Designing a minibinder against an Enterococcus DUF3168 protein

One aspartate on a strand of the target faced two opposite charges from the starting binder, an arginine and a glutamate. It belongs to a DUF3168 domain-containing protein from Enterococcus, and the binder was a 79-residue miniprotein. Every structure and every effect on binding described here was computed, and none was measured.

Target sequence: MVKEPDQELYDEVFKICQDLGYSVFTYLPPDNTPYPFVYIGESQELPSATKSIIVGTIQLSVHIYGLHTKRKQVSDMKGAIMQELRKFRQSKSFNWKILNNNTQPQMLQDTTTNTALWHCVIPLEMRFY

Starting binder: GKDYYARVQFHPEKRRGKPRVVVLAYLYDVDNPNSRKNFKAFIVNMSLEEVKTPEGKQKIRDEVKRQLGYDLKVIEFLR

Structure prediction before any mutation:
């Protein structure tokens, strides 16, 4: 009934990551969760400046966690996810286009915890119409 | 010069010790708000509850300015 672009994008990104064979969570998993895994963060609809057609932009962060000793594994997951996100075009109610200039993943090296980690943040930004 | 503003999100860090939050800072051009100019992610040694207090938010504003490299007048905290 009500069209919810942020929910539709969220669901499609979840499916993309799951179809790649990754463990995907919509919540912060327990500390004993095996690495690597994907956590899909909160979404935000950004204000639109255009009024000529129905368009908008969803910001959604995708997080990849892996052991510090497994940098290549995390980087490969980032590459695979990004490749699928760049190909993604359509959900049930909307057409989608990734804003490549705005979607630039960042690798964080987290050595401040008992378990040293690689944490990749994909700041996904997609226009819908 | 261009005028910029930032939007900030907090993501809980996976808890393996002391409380931490990943700060996602998005930089936008005032004249082109549909185009994100830059993005920085960094970790703060604060709990999610701490970053949401007025005192915590002020510390985050200061760090966001430092990380993005601009003396930003407008910093919005997203959900």
């Amino acid at each position: 009934m009500v069209k919810e672009p942020d929910q539709e994008l969220y669901d499609e990104v979840f499916k993309i990551c799951q179809d790649l064979g990754y463990s995907v969570f919509t919540y912060l998993p327990p500390d004993n969760t095996p690495y690597p895994f994907v956590y899909i963060g909160e979404s935000q609809e950004l204000p639109s400046a255009t009024k000529s057609i129905i368009v908008g932009t969803i910001q959604l962060s995708v997080h990849i966690y892996g052991l510090h000793t497994k940098r290549k594994q995390v980087s490969d997951m980032k590459g695979a996810i990004m490749q699928e996100l760049r190909k993604f075009r359509q959900s049930k109610s909307f057409n989608w286009k990734i804003l490549n200039n705005n979607t630039q993943p960042q690798m964080l090296q987290d050595t401040t915890t008992n378990t040293a980690l690689w944490h990749c943040v994909i700041p996904l930004e997609m226009r819908f119409y | 010069g261009k005028d910029y503003y930032a939007r900030v999100q907090f993501h809980p860090e996976k808890r393996r010790g002391k409380p931490r939050v990943v700060v996602l800072a998005y930089l936008y051009d005032v004249d082109n708000p549909n185009s994100r100019k830059n993005f920085k992610a960094f970790i703060v040694n604060m709990s999610l509850e701490e970053v949401k207090t007025p005192e915590g938010k002020q510390k985050i504003r200061d760090e966001v300015k430092r990380q993005l490299g601009y003396d930003l007048k407008v910093i919005e905290f997203l959900r």

Variant 1. Glu13→His/Tyr26→Lys/Asn38→Ser came out far behind the starting design in the prediction. Binder Glu13 had sat near the like charge of target Asp110, Tyr26 had rested against target Gln59, and Asn38 had made no lasting contact. The variant could not be placed reliably on the target, so its contacts offered no explanation.

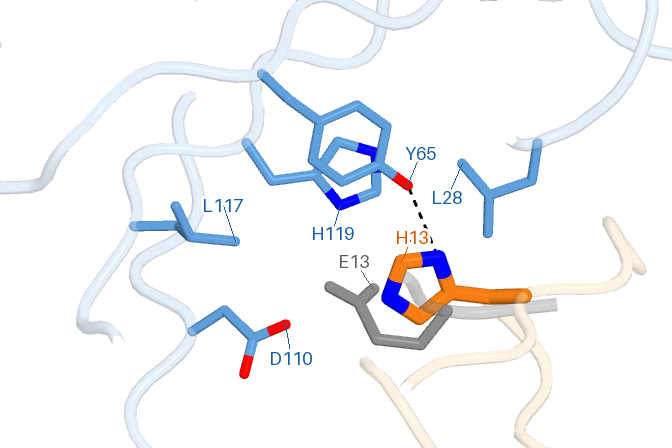
Glu13→His, with the old side chain gray, the new one orange, and target Leu28, Tyr65 and Asp110 among the residues in blue. Throughout, dashed lines are the polar contacts of just the one model drawn; some don't hold up in repeat predictions, and the text doesn't count them.

Variant 2. Glu13→Leu alone came out level with the start. Leucine removed the like-charge pairing in this binder loop but only grazed target Leu28 and Asp110. The apparent repulsion probably cost little, and Glu13 stayed.

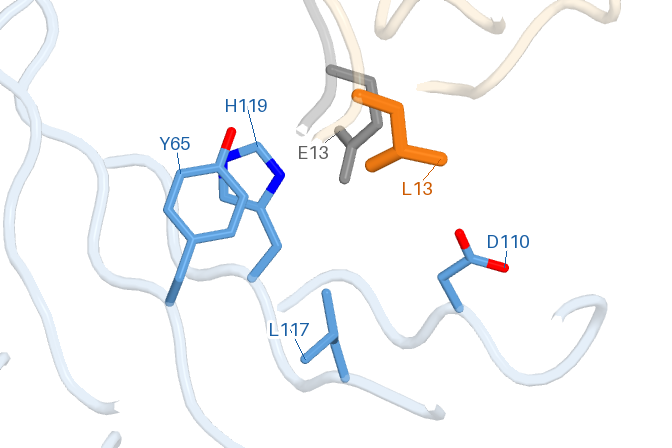
Glu13→Leu near target Tyr65, Asp110 and His119.

Variant 3. With Gln9→Met/Tyr26→Leu/Arg36→Pro, the binder came out behind in the prediction, and its placement became uncertain. Gln9 had been peripheral, but Arg36 had made backbone hydrogen bonds with target Asn102 and a salt bridge with Glu125. Proline has neither a backbone NH nor a charge, which may have mattered, although the other changes could also have been responsible.

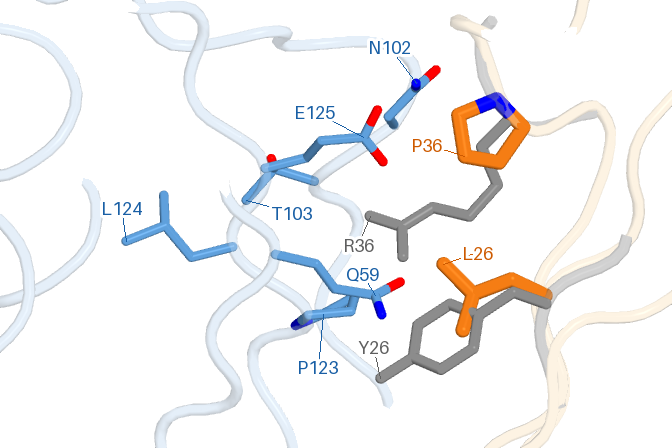
Arg36→Pro and Tyr26→Leu, laid onto the earlier design's pose, near target Gln59, Asn102 and Glu125.

Variant 4. Val22→Arg/Arg79→Ile also came out behind. Val22, on the binder's second strand, had lain against target His119, while the terminal Arg79 had formed a salt bridge with target Glu42. Crowding at the first site or charge loss at the second was plausible, but no dependable pose emerged to distinguish them.

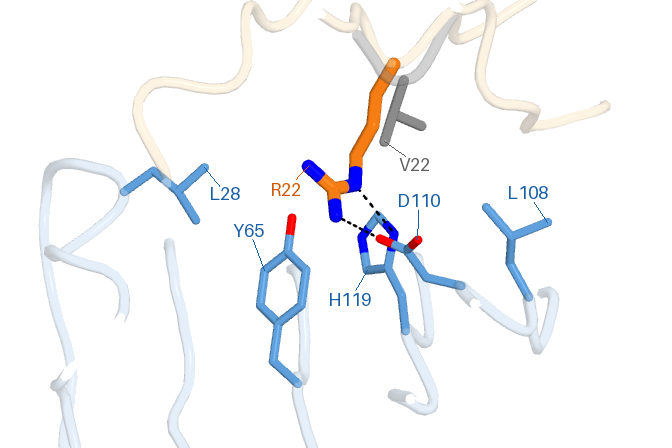
Val22→Arg near target Leu108, Asp110 and His119.

Variant 5. His11→Glu came out ahead in the prediction and became the best design so far. On the binder's first strand, histidine had simply leaned on target His63. Glutamate kept that contact and added hydrogen bonds to target Tyr39, Ser61 and the backbone of Glu42. A carboxylate seemed well suited to this cluster of hydrogen-bond donors. Binder Lys14 also gained a salt bridge with target Asp31.

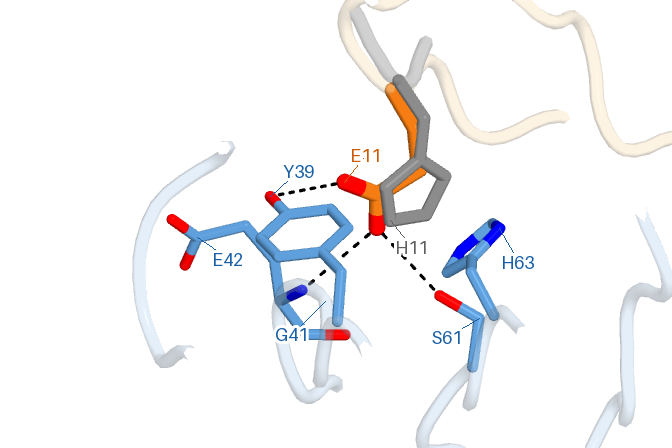
His11→Glu among target Tyr39, Glu42, Ser61 and His63.

Variant 6. The prediction put Glu49→Ala level with the best design so far, and it was not kept. Neither side chain at this position on the binder's helix engaged the target consistently. A few contacts elsewhere disappeared without evident cost.

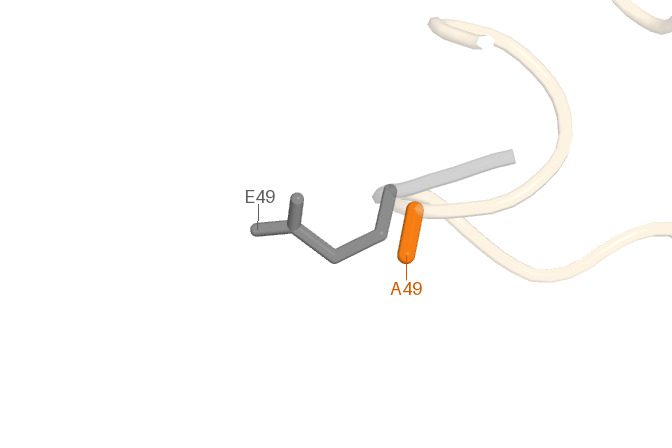
Glu49→Ala, with no target residue close enough to draw.

Variant 7. Pro12→Ile came out behind. Proline, on the first strand, had nestled against target Leu28, which isoleucine hardly reached. In the following binder loop, Lys14 and Arg16 lost their contacts with target Asp31, while Arg15 gained some. Proline's rigid ring may have helped to position that loop.

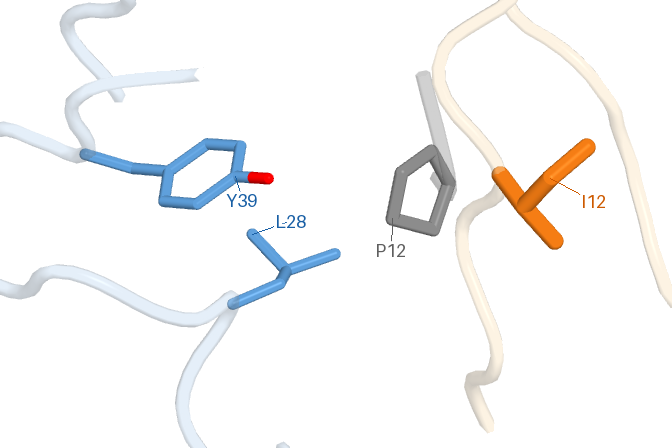
Pro12→Ile beside target Leu28 and Tyr39.

Variant 8. Arg36→His/Phe39→Lys/Leu78→Ser came out far behind in the prediction, with no trustworthy placement. Binder Arg36 had bonded to target Asn102 and Glu125, Phe39 had covered Gln106, Val121 and Pro123, and Leu78 had touched Gln44 and Leu46. Lysine would be a poor match for the largely nonpolar patch under Phe39, but its share of the loss could not be separated.

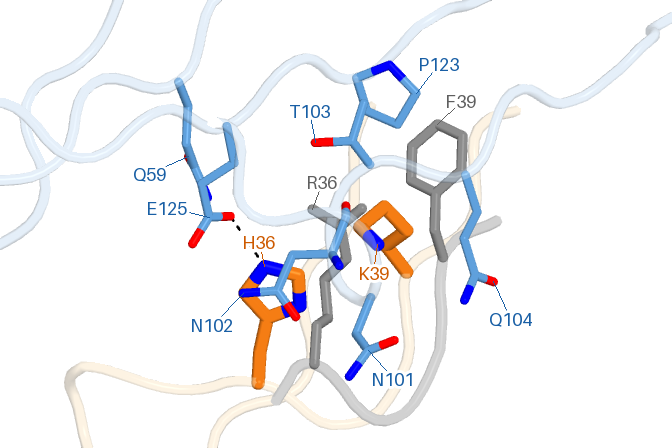
Arg36→His and Phe39→Lys near target Asn102, Pro123 and Glu125.

Variant 9. For Glu13→Tyr/Ala41→Glu, the prediction again came out far behind, and the binding geometry was unresolved. Ala41, on the binder's third strand, had made a backbone hydrogen bond to target Gln106 and faced Leu108. A charge against that leucine might have been unfavorable, as might a bulky ring at binder position 13.

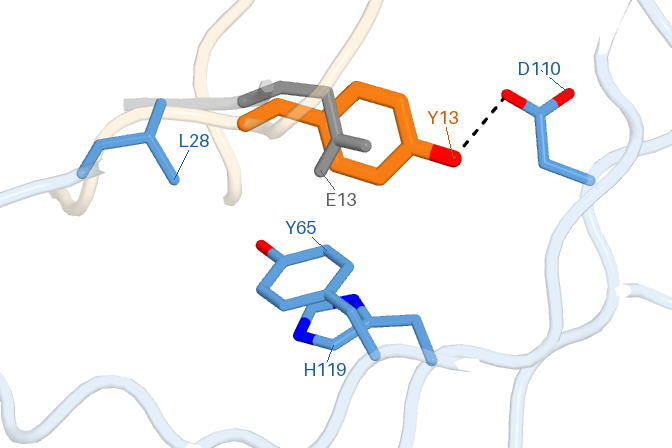
Glu13→Tyr near target Leu28, Tyr65 and Asp110.

Variant 10. Lys14→Pro/Ser35→Arg/Arg36→Val came out ahead, and all three loop changes were carried forward. Pro14 gave up lysine's salt bridge with target Asp31, while Arg35 settled against target Asn101, which serine had only brushed. Val36 lost the salt bridge with target Glu125, but its backbone now bonded to both Asn102 and Gln104. Binder Phe39 gained a backbone bond to Gln104 too, and Glu11 exchanged its bond to target Tyr39 for one to His63. Closer backbone pairing may have outweighed the lost salt bridges, though no single change could be credited.

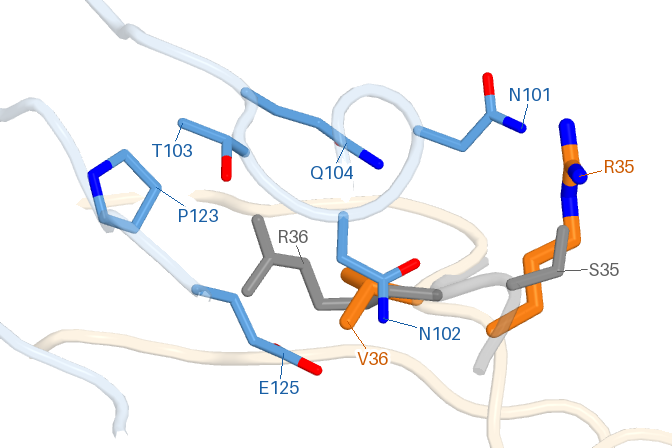
Arg36→Val and Ser35→Arg beside target Asn101, Asn102 and Gln104.

Variant 11. In the prediction, Arg20→Asn/Ala41→Leu/Arg79→Gln came out far behind. Binder Arg20 had held target Asp110 by a salt bridge and Thr112 by a hydrogen bond, and Ala41 had fitted against Leu108 and Val121. Arg79 had by then become marginal. Lost charge pairing and crowding were both possible causes, but the pose was too uncertain to tell.

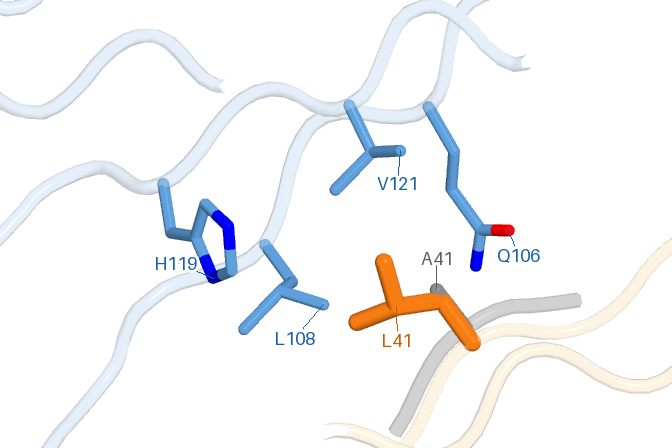
Ala41→Leu facing target Gln106, Leu108 and Val121.

Variant 12. Gln9→Asn/Tyr26→His came out ahead and became the best design so far. Asn9, like the glutamine before it, scarcely met the target. On the second strand, His26 replaced tyrosine's packing against target Gln59 and Pro123 with a hydrogen bond to Gln59. A smaller polar ring may have suited that amide, although the two changes were never tested apart.

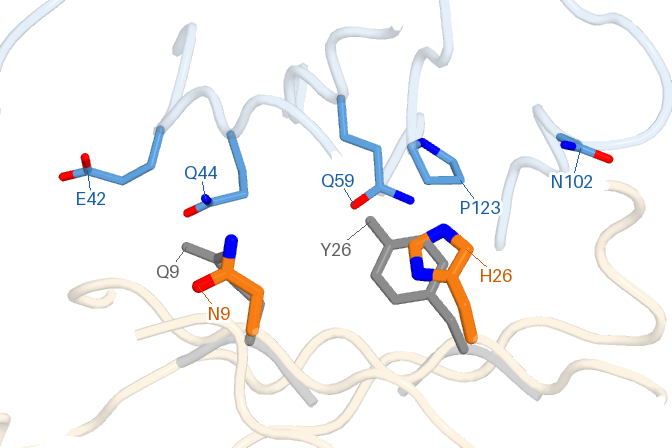
Tyr26→His and Gln9→Asn near target Glu42, Gln44 and Gln59.

Variant 13. Val36→His came out far behind in the prediction. Histidine found hydrogen bonds to target Asn101 and Gln104, but valine's backbone bonds to Asn102 and Gln104 were lost, along with those made by binder Asn34 and Phe39. Size alone seemed an unlikely cause, since arginine had paired with Asn102 from this position. More likely, the ring disturbed the loop's alignment.

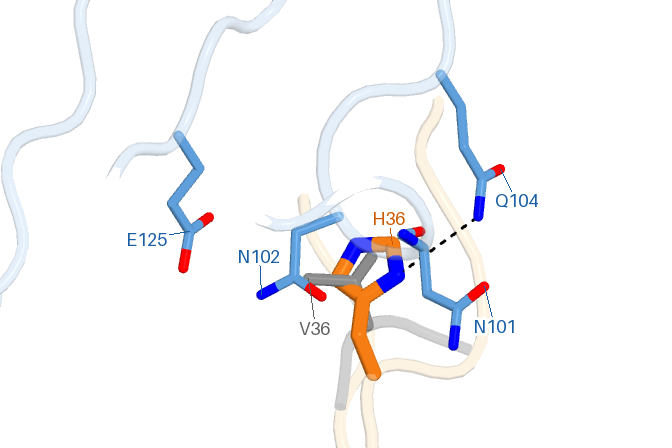
Val36→His beside target Asn101, Asn102 and Gln104.

Variant 14. The single change Phe39→Leu came out far behind as well. The aromatic ring on the third strand had spanned target Gln104, Gln106, Val121 and Pro123, whereas leucine reached only Gln106 and Pro123. Binder positions 36 and 39 both lost their backbone bonds to Gln104. A broad, flat side chain apparently filled this patch and steadied the neighboring backbone.

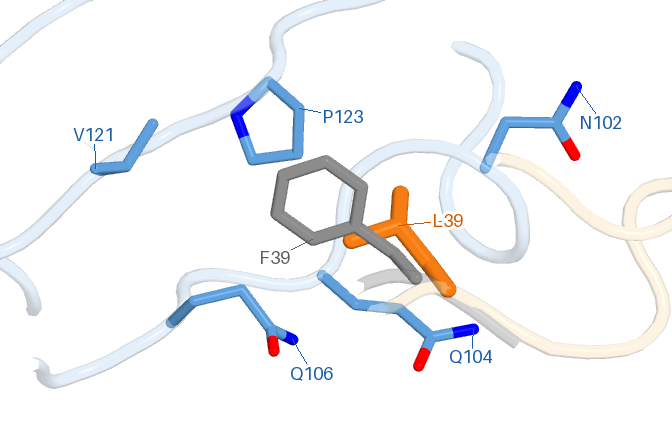
Phe39→Leu over target Gln104, Gln106, Val121 and Pro123.

Variant 15. Arg16→His came out about even in the prediction, so arginine stayed. It had rested on target Asp31, and histidine added hydrogen bonds to that residue and a contact with Thr113. The contacts did not explain why these additions between loops brought no advantage.

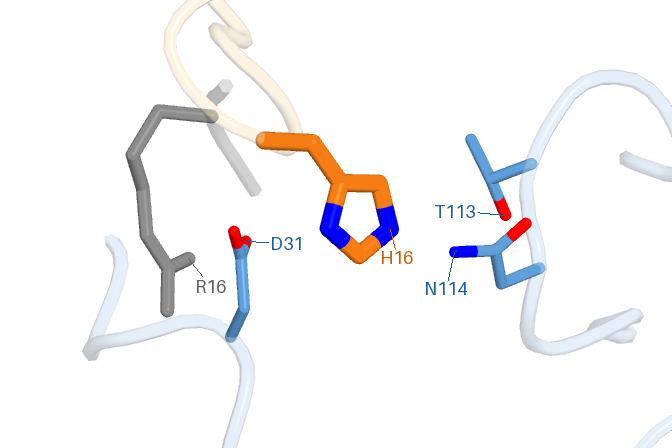
Arg16→His near target Asp31 and Thr113, with the old binder laid onto the new pose.

Variant 16. Phe42→Met came out level and was not adopted. Although position 42 lay between two contacting residues on the binder's third strand, neither side chain met the target steadily. This fitted the way side chains alternate faces along a strand.

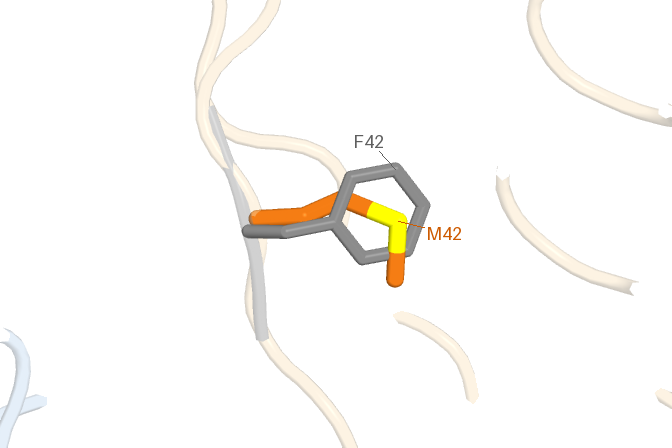
Phe42→Met, with no target residue near enough to show.

The best design overall was variant 12, carrying Gln9→Asn/His11→Glu/Lys14→Pro/Tyr26→His/Ser35→Arg/Arg36→Val. It came out far ahead of the start in the prediction, with a confidently modelled interface.

Final binder: GKDYYARVNFEPEPRRGKPRVVVLAHLYDVDNPNRVKNFKAFIVNMSLEEVKTPEGKQKIRDEVKRQLGYDLKVIEFLR

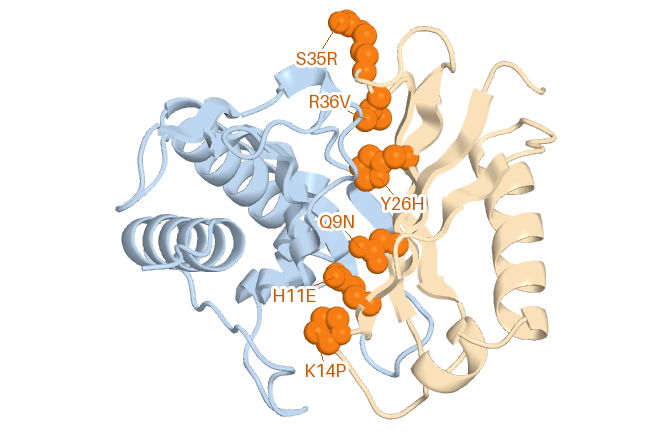
The final complex, with the target pale blue, the binder pale orange and side chains that differ from the start as orange spheres.

Overall, the predictions favored backbone pairing from binder positions 34, 36, 39 and 41 to target Asn102, Gln104 and Gln106, with valine at 36 and phenylalanine at 39 covering Val121 and Pro123. They also favored glutamate at 11, accepting hydrogen bonds around target Ser61 and His63, and proline at 12 against Leu28. Evidence from combined changes was weaker, but pointed to a small residue at 41, a hydrogen-bonding ring at 26 facing Gln59, and arginine at 20 opposite Asp110. The clearest things to avoid were histidine at 36, leucine at 39 and isoleucine at 12. Removing the like charge at 13, adding hydrogen bonds at 16 and altering positions away from the interface brought no predicted gain.